# A minibinder for an archaeal RNA-binding protein, one change at a time

The surface covered by this binder was largely helical, with an exposed tryptophan, neighbouring nonpolar side chains and several aspartates. It belonged to an RNA-binding protein from Archaea, and the 64-residue minibinder met it with its first two helices and the loop that followed them.

Target sequence: MIGSSSGTSPWSEDVMRQQTIINHQIPCSRPLPMSLHHITWRATASGLADENVVADALAWLIGDDEAIEIERTTSYHGSELHMIEAKITRKGPALKALAMLGTANLQTILEELEQRLDESNTIHFRLDFNALIDGVVQLAEGDGPTVKGQTKVQVFPGQEGAAEAASTIEAAMKIADAAQE

Starting binder sequence: MERAREILREMLEYSARQGSTREQLEQSLRRMIQNYALFMPGFSDEELDELFRDSMEVIRRLKQ

This is the structural model for those sequences.
């Protein structure tokens, strides 16, 4: 096949085309470790039975029971409020926890990144709680009970926040794809 | 292992109270175990098998 391969493709967005050019480009480029400062899941529960189930679902979602904290407080209206929070501050584990959303959910977040990324380089998303209890990780689309997630992207001086957020989501998608093969 | 077993038990018990069928609970359990296997490498294959079997027993008791 060598030597008779003419009529090379025109410039295309396909990365594979670049391997047919004599120039070696990026033969061993290590991507920068994509990293998060943290990922946090938060949900509100009322009643003791609901509190335990919410905590268990979050412990399952992140794979780490010790990261779960329950806070009982009073809203500014005086009602009792039970906040359940799971927070991962180690960068590798945080990226893996983001990958647990799965490729389809991460693709949706990536496509909607402009609306989900705030000025502090934090990406926001919500999960359907009822689906979560059945072991289904699904982005929330309605007014039903949700689990609110957020993840702060590590952005160094000189980097563009939106670009780093997109790259980090793409890294999580690769982790999710590899886990599912 | 003991904590993971309890987590799965409580999630399955809740789903059963919400009306899930035996088949739905088994599907949920498989998804839950698969995520442990894929993302949480602290469990050996033997530990995951044990967790599955124990949780299937929970489902059997819930749906007699």
């Amino acid at each position: 096949m060598i030597g008779s391969s003419s009529g090379t493709s025109p410039w295309s967005e396909d990365v594979m085309r670049q391997q047919t050019i004599i120039n070696h480009q990026i033969p061993c480029s290590r991507p920068l470790p994509m990293s998060l400062h943290h990922i946090t899941w938060r949900a509100t529960a009322s009643g003791l039975a609901d509190e335990n189930v919410v905590a268990d679902a979050l412990a399952w979602l992140i794979g780490d029971d010790e990261a779960i904290e329950i806070e009982r407080t009073t809203s500014y209206h005086g009602s009792e409020l039970h906040m359940i929070e799971a927070k991962i501050t180690r960068k590798g584990p945080a990226l893996k926890a983001l990958a647990m959303l799965g490729t389809a959910n991460l693709q949706t977040i990536l496509e909607e990144l402009e609306q989900r990324l705030d000025e502090s380089n934090t990406i926001h998303f919500r999960l359907d709680f009822n689906a979560l209890i059945d072991g289904v990780v699904q982005l929330a689309e309605g007014d039903g009970p949700t689990v609110k997630g957020q993840t702060k992207v590590q952005v160094f001086p000189g980097q563009e926040g939106a670009a780093e957020a997109a790259s980090t989501i793409e890294a999580a998608m690769k982790i999710a794809d590899a886990a599912q093969e | 292992m003991e904590r993971a077993r309890e987590i799965l038990r409580e999630m399955l018990e809740y789903s059963a109270r919400q009306g899930s069928t035996r088949e739905q609970l088994e599907q949920s359990l498989r998804r839950m175990i698969q995520n442990y296997a894929l993302f949480m490498p602290g469990f050996s294959d033997e530990e995951l098998d044990e967790l599955f079997r124990d949780s299937m027993e929970v489902i059997r008791r819930l749906k007699q």

All structures and binding outcomes described here were computed predictions, not measurements. In each round a script chose a change, and the variant was compared with the parent sequence, meaning the best design up to that point.

## Round 1: I7L

For this binder, I7L was predicted to hinder binding severely. In helix 1, the binder's I7 had rested against target D56 and A59, whereas the leucine variant could not be placed reliably on the target. The two side chains are equal in size and differ in where they branch, which suggests that shape mattered here. The parent sequence kept I7.

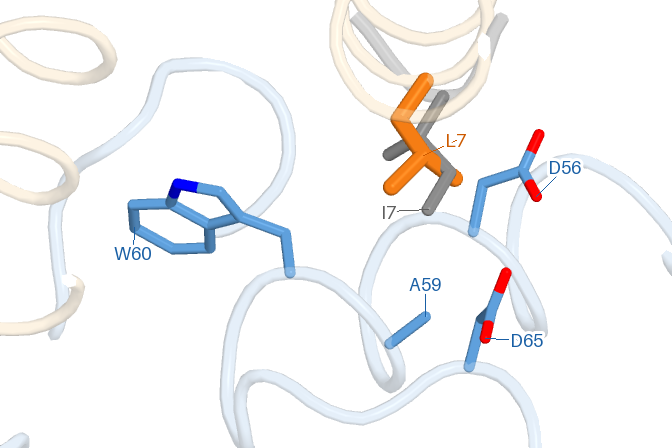
I7L beside target D56, A59, W60 and D65, with the old side chain in gray, the new one in orange and target residues in blue. The close-ups each come from a single predicted structure, whose polar contacts are dashed; the description keeps to bonds found in a majority of the models.

## Round 2: L38F

Variant L38F had higher predicted affinity than the parent sequence. At the end of binder helix 2, leucine had touched only target A179. Phenylalanine also reached target I175 and K96, and its backbone hydrogen-bonded to K96. The binder shifted, its F39 leaving target A179 and its M40 leaving target M100. The broader reach of the ring may have outweighed those losses, and L38F was carried forward.

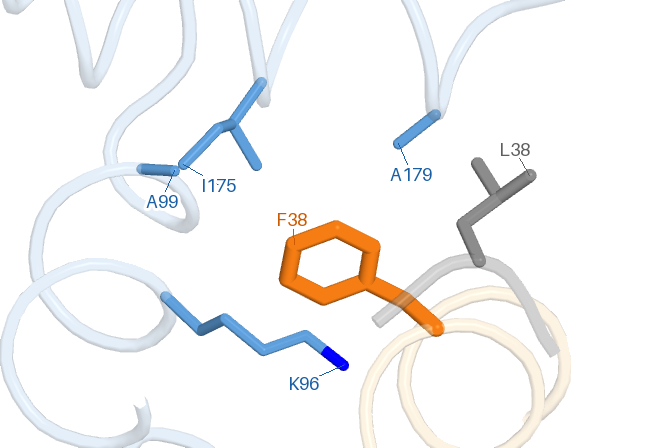
L38F with target K96, A99, I175 and A179.

## Round 3: S15Y

The computed effect of S15Y was a large decrease in binding. In binder helix 1, S15 had hydrogen-bonded to target D134; with tyrosine, no dependable complex emerged. Tyrosine also carries a hydroxyl, but at the far end of a bulky ring that probably did not fit. Serine stayed.

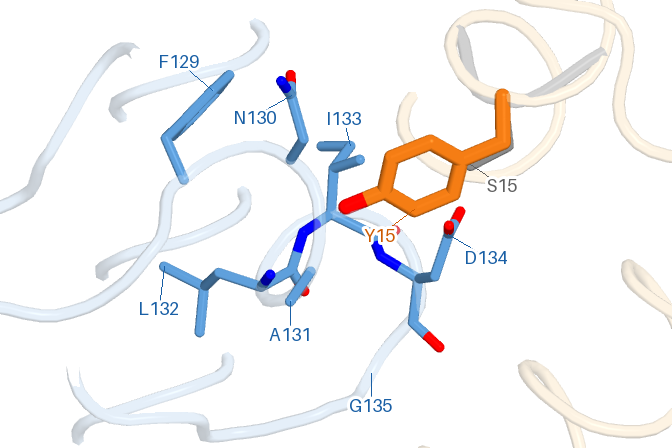
S15Y laid onto the earlier design's pose, near target I133, D134 and G135.

## Round 4: N35P

Next to the parent sequence, the N35P variant was predicted to bind better. In binder helix 2, asparagine had contacted target W60 and M100 and hydrogen-bonded to the W60 backbone. Proline gave up that bond but kept both neighbours. Elsewhere, binder F39 gained target A99, while binder M11 and M32 lost target D56 and G135, respectively.

Proline often disrupts helices, but here its compact nonpolar ring may have suited the tryptophan and methionine better than an amide did. N35P joined L38F in the parent sequence.

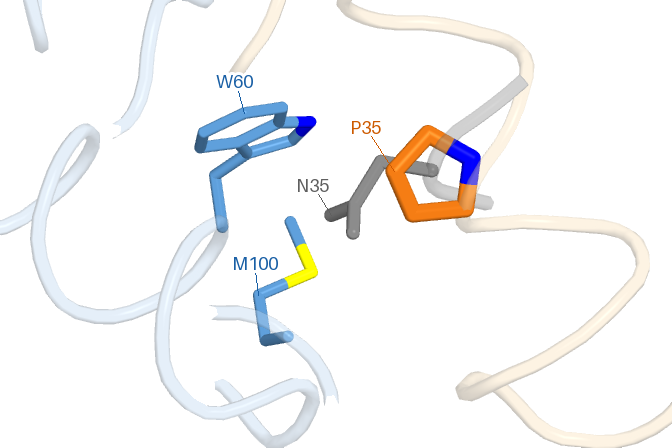
N35P with target W60 and M100, the old binder laid onto the new pose.

## Round 5: I33V

Introduced into this binder, I33V was roughly neutral for predicted binding. Neither side chain at this helix 2 position touched the target consistently, although binder M32 lost its packing against target W60. Trimming one carbon here seemed tolerable, but the change was not adopted.

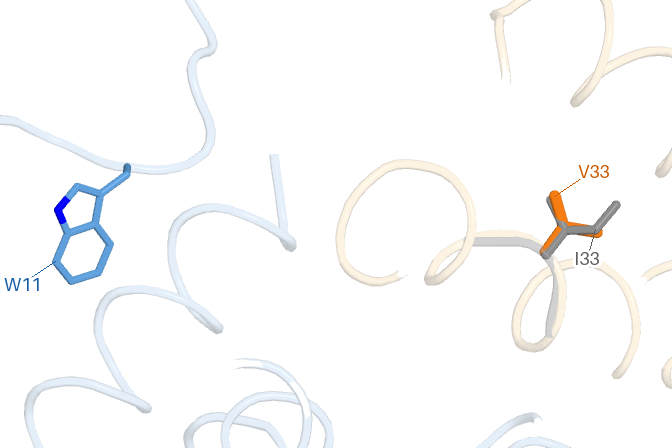
I33V shown with target W11.

## Round 6: R3Q

With R3Q introduced, the modelled affinity fell. In binder helix 1, R3 had formed salt bridges with target D56 and D65, while glutamine reached only D65, with a hydrogen bond. New contacts from binder M11 to target D56 and from binder F39 to target I175 did not compensate. This acidic patch apparently favored a positive charge, and R3 was retained.

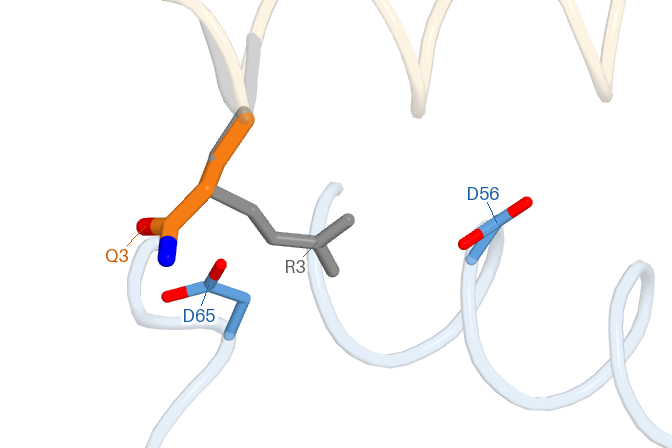
R3Q with target D56 and D65.

## Round 7: F39I

For this binder, F39I made little difference to predicted binding. In the loop after helix 2, binder F39 had lain against target K96, A99 and M100. Isoleucine kept K96 and M100 and exchanged A99 for A179. An aromatic ring therefore seemed dispensable if another hydrophobic side chain took its place. The parent sequence kept F39.

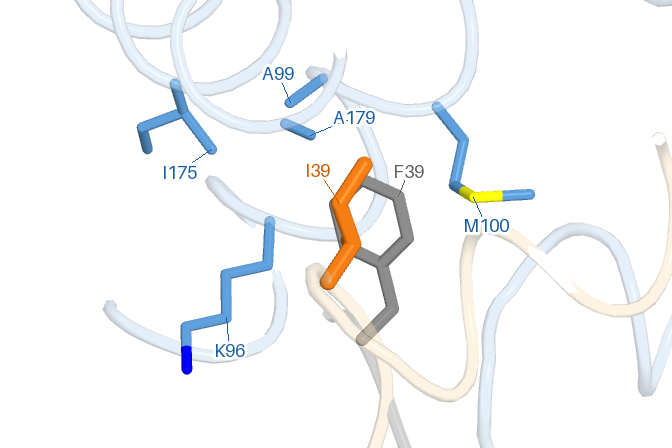
F39I among target K96, A99, M100, I175 and A179.

## Round 8: R17K

Variant R17K was similar to the parent sequence in expected affinity. In binder helix 1, R17 had only grazed target V53, and lysine made no lasting contact. Swapping one positive side chain for another at the rim of the interface probably disturbed little. The change was set aside.

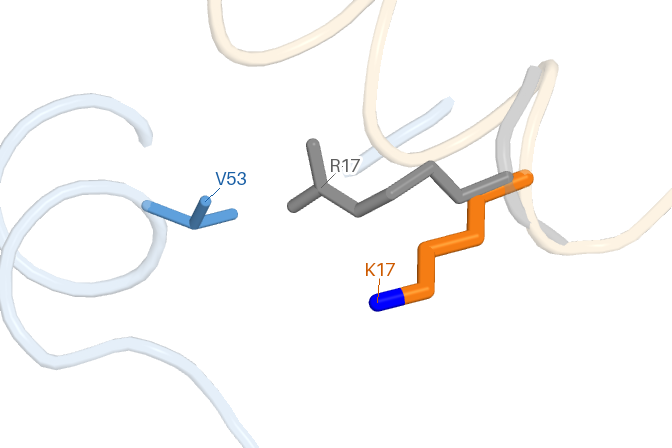
R17K with target V53.

## Round 9: F38L

The computed effect of F38L on binding was close to none. By now the binder's F38 touched target I175 and A179 but no longer K96, and restoring leucine left only A179.

Reversing round 2 thus did not erase its gain. One possible reason is that, with P35 present and the K96 contacts already gone, the ring had less to offer. The value of a change can depend on the sequence around it. F38 remained.

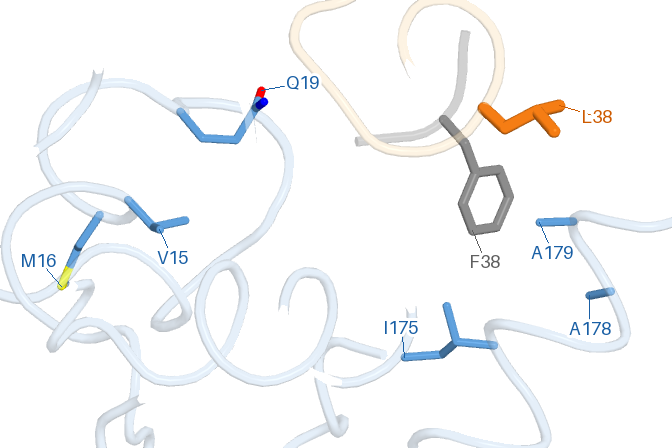
F38L with target residues including I175, A178 and A179.

## Round 10: I33F

Next to the parent sequence, the I33F variant was predicted to bind far worse. Neither residue at binder position 33 engaged the target steadily, and binder M11 even gained a contact with target D56, so the contacts did not explain the result. Since the smaller valine had been tolerated, the ring may have crowded the binder's own fold. I33 was kept.

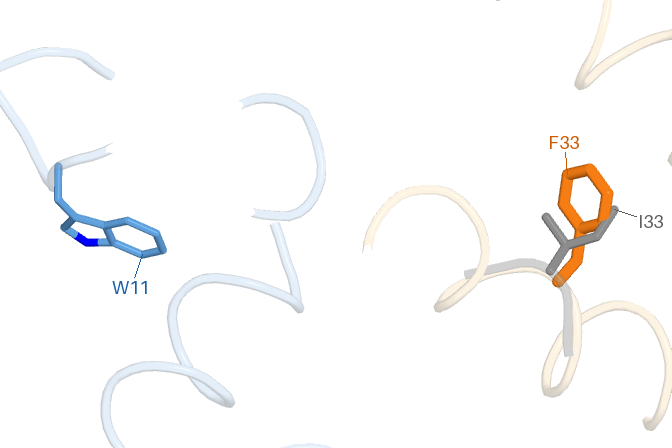
I33F shown with target W11.

## Round 11: M11G

Introduced into this binder, M11G was a major setback for predicted binding. From binder helix 1, M11 had nestled against target A57, W60 and I133; the glycine variant had no well-defined placement. Removing the side chain probably left that hydrophobic surface uncovered, and glycine may also have loosened the helix. The change was dropped.

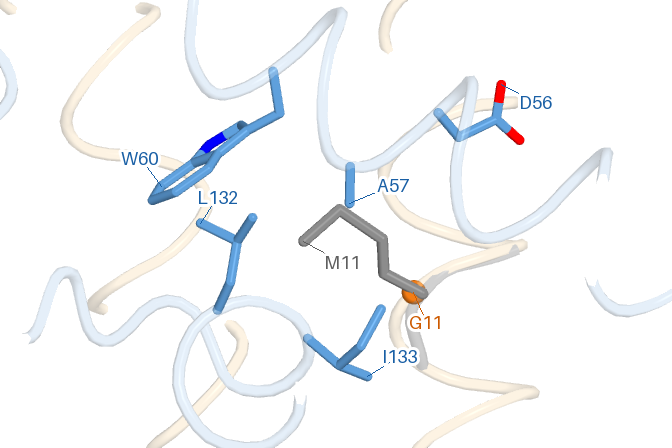
M11G laid onto the earlier design's pose, near target A57, W60 and I133.

## Round 12: M32R

With M32R introduced, the predicted affinity fell sharply. In binder helix 2, M32 had leaned on target W60 and hydrogen-bonded to it through its own backbone. Arginine preserved both interactions, touched target D134 and G135, and hydrogen-bonded to the backbone of target L132 and I133. However, binder M11 lost target W60, and binder S15 lost its bond to target D134.

Those losses, perhaps with the cost of partly burying a charge, seem to have outweighed the added bonds. M32 stayed.

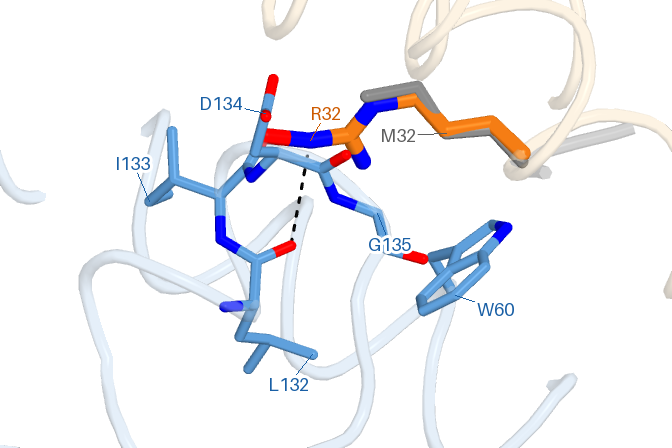
M32R with target W60, L132, I133, D134 and G135.

## Round 13: P35L

For this binder, P35L was predicted to hinder binding greatly. The binder's P35 had sat against target W60 and M100, but leucine yielded no trustworthy arrangement. Because even polar asparagine had been accommodated here, hydrophobicity alone could not explain the advantage of proline. Its compactness or its effect on the backbone was a likelier reason, and P35 was retained.

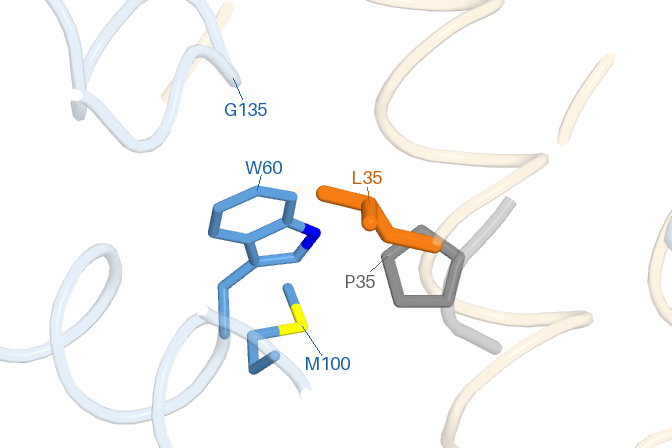
P35L laid onto the earlier design's pose, with target W60, M100 and G135.

## Round 14: D45H

Variant D45H had far lower predicted affinity than the parent sequence. In binder helix 3, D45 had no persistent partner on the target, yet histidine left the binding arrangement uncertain. The contacts offered no explanation, though an effect on the binder's fold or overall charge was possible. The change was discarded.

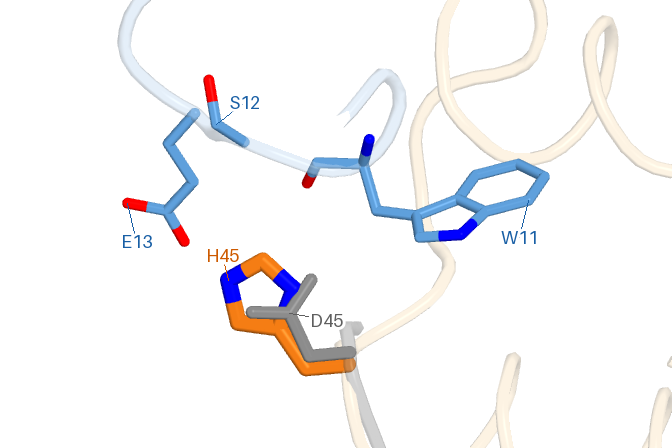
D45H shown with target W11, S12 and E13.

## Round 15: F39E

The computed effect of F39E was a steep decrease in binding. The binder's F39 had covered target K96, A99 and M100, and the glutamate variant found no convincing position. Despite the nearby lysine, a carboxylate was probably a poor substitute for the nonpolar surface that phenylalanine or isoleucine supplied. The parent sequence was unchanged.

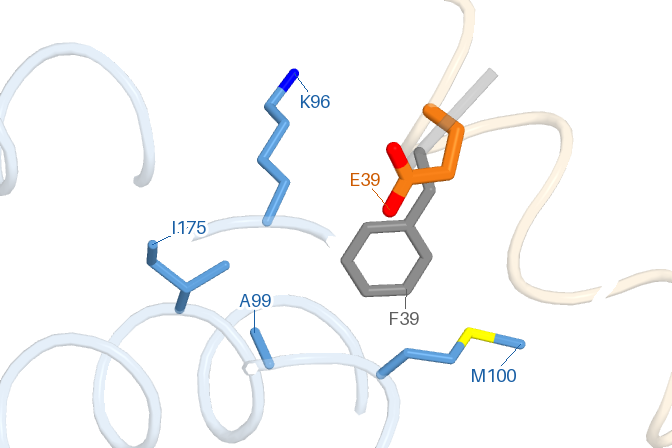
F39E laid onto the earlier design's pose, with target K96, A99, M100 and I175.

## Round 16: S28Y

Next to the parent sequence, the S28Y variant was expected to bind much worse. In binder helix 2, S28 had touched target D134 and hydrogen-bonded to its backbone. With tyrosine, the complex could not be modelled with confidence. As at binder position 15, the close approach to D134 seemed to leave no room for a ring, and serine was kept.

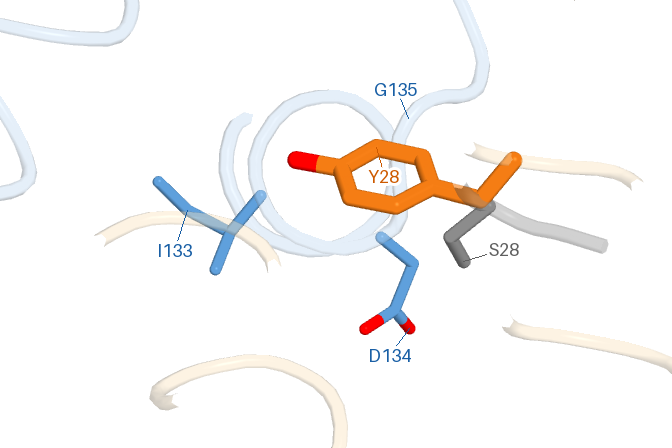
S28Y with target I133, D134 and G135.

## Round 17: M40G

Introduced into this binder, M40G was an improvement for predicted binding. In the binder's loop, M40 had rested on target G63, which glycine only brushed. Meanwhile, binder F38 regained its contact and backbone hydrogen bond with target K96.

Glycine permits backbone angles that other residues disfavor, so it may have let the loop and the adjoining helix end settle more comfortably. The same substitution had been costly at binder position 11, within a helix and facing hydrophobic side chains. M40G was carried forward.

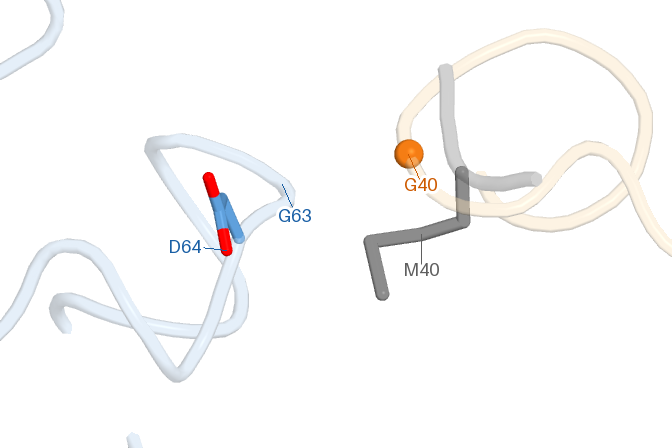
M40G with target G63 and D64.

## Round 18: F39D

With F39D introduced, the modelled affinity fell steeply. In this parent sequence, binder F39 had contacted target K96, A99, M100 and A179. Aspartate made only a salt bridge with K96, and binder F38 lost both its contact and its hydrogen bond with that lysine. An ion pair apparently could not replace the nonpolar packing, in keeping with the glutamate result. F39 stayed.

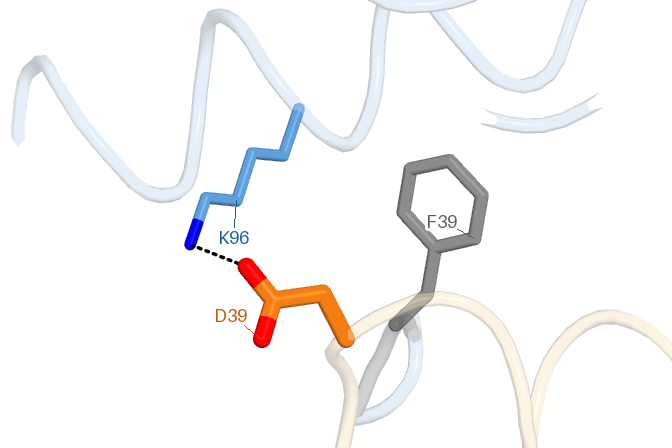
F39D with target K96, the old binder laid onto the new pose.

## The final design

The best design combined L38F, N35P and M40G. It was predicted to bind far better than the starting binder, and its interface was modelled with confidence.

Final binder sequence: MERAREILREMLEYSARQGSTREQLEQSLRRMIQPYAFFGPGFSDEELDELFRDSMEVIRRLKQ

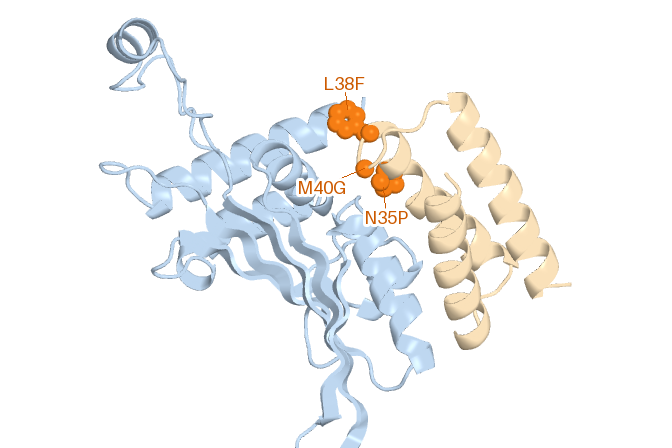
The whole final complex, with the target in pale blue, the binder in pale orange and the side chains that differ from the start as orange spheres.

## What this target wants from a binder

The predictions favored nonpolar cover for target W60, supplied by binder M11, M32 and a compact P35. Glycine at 11, arginine at 32 and leucine at 35 were all strongly disfavored. Binder Y36 also touched W60, and binder Y14 met target V53 and I133, but neither was varied.

Around that centre, the predictions favored a positive side chain at binder position 3 for target D56 and D65, and isoleucine over leucine at binder position 7. Small hydrogen-bonding serines at binder positions 15 and 28 suited target D134, where bulky tyrosines fared badly.

Toward target K96, M100 and A179, they favored a hydrophobic residue at binder position 39, either phenylalanine or isoleucine, and penalized acidic ones. Glycine was preferred to methionine at binder position 40, while the advantage of phenylalanine at 38 depended on context. Even away from direct contact, the predictions argued for avoiding phenylalanine at binder position 33 and histidine at 45.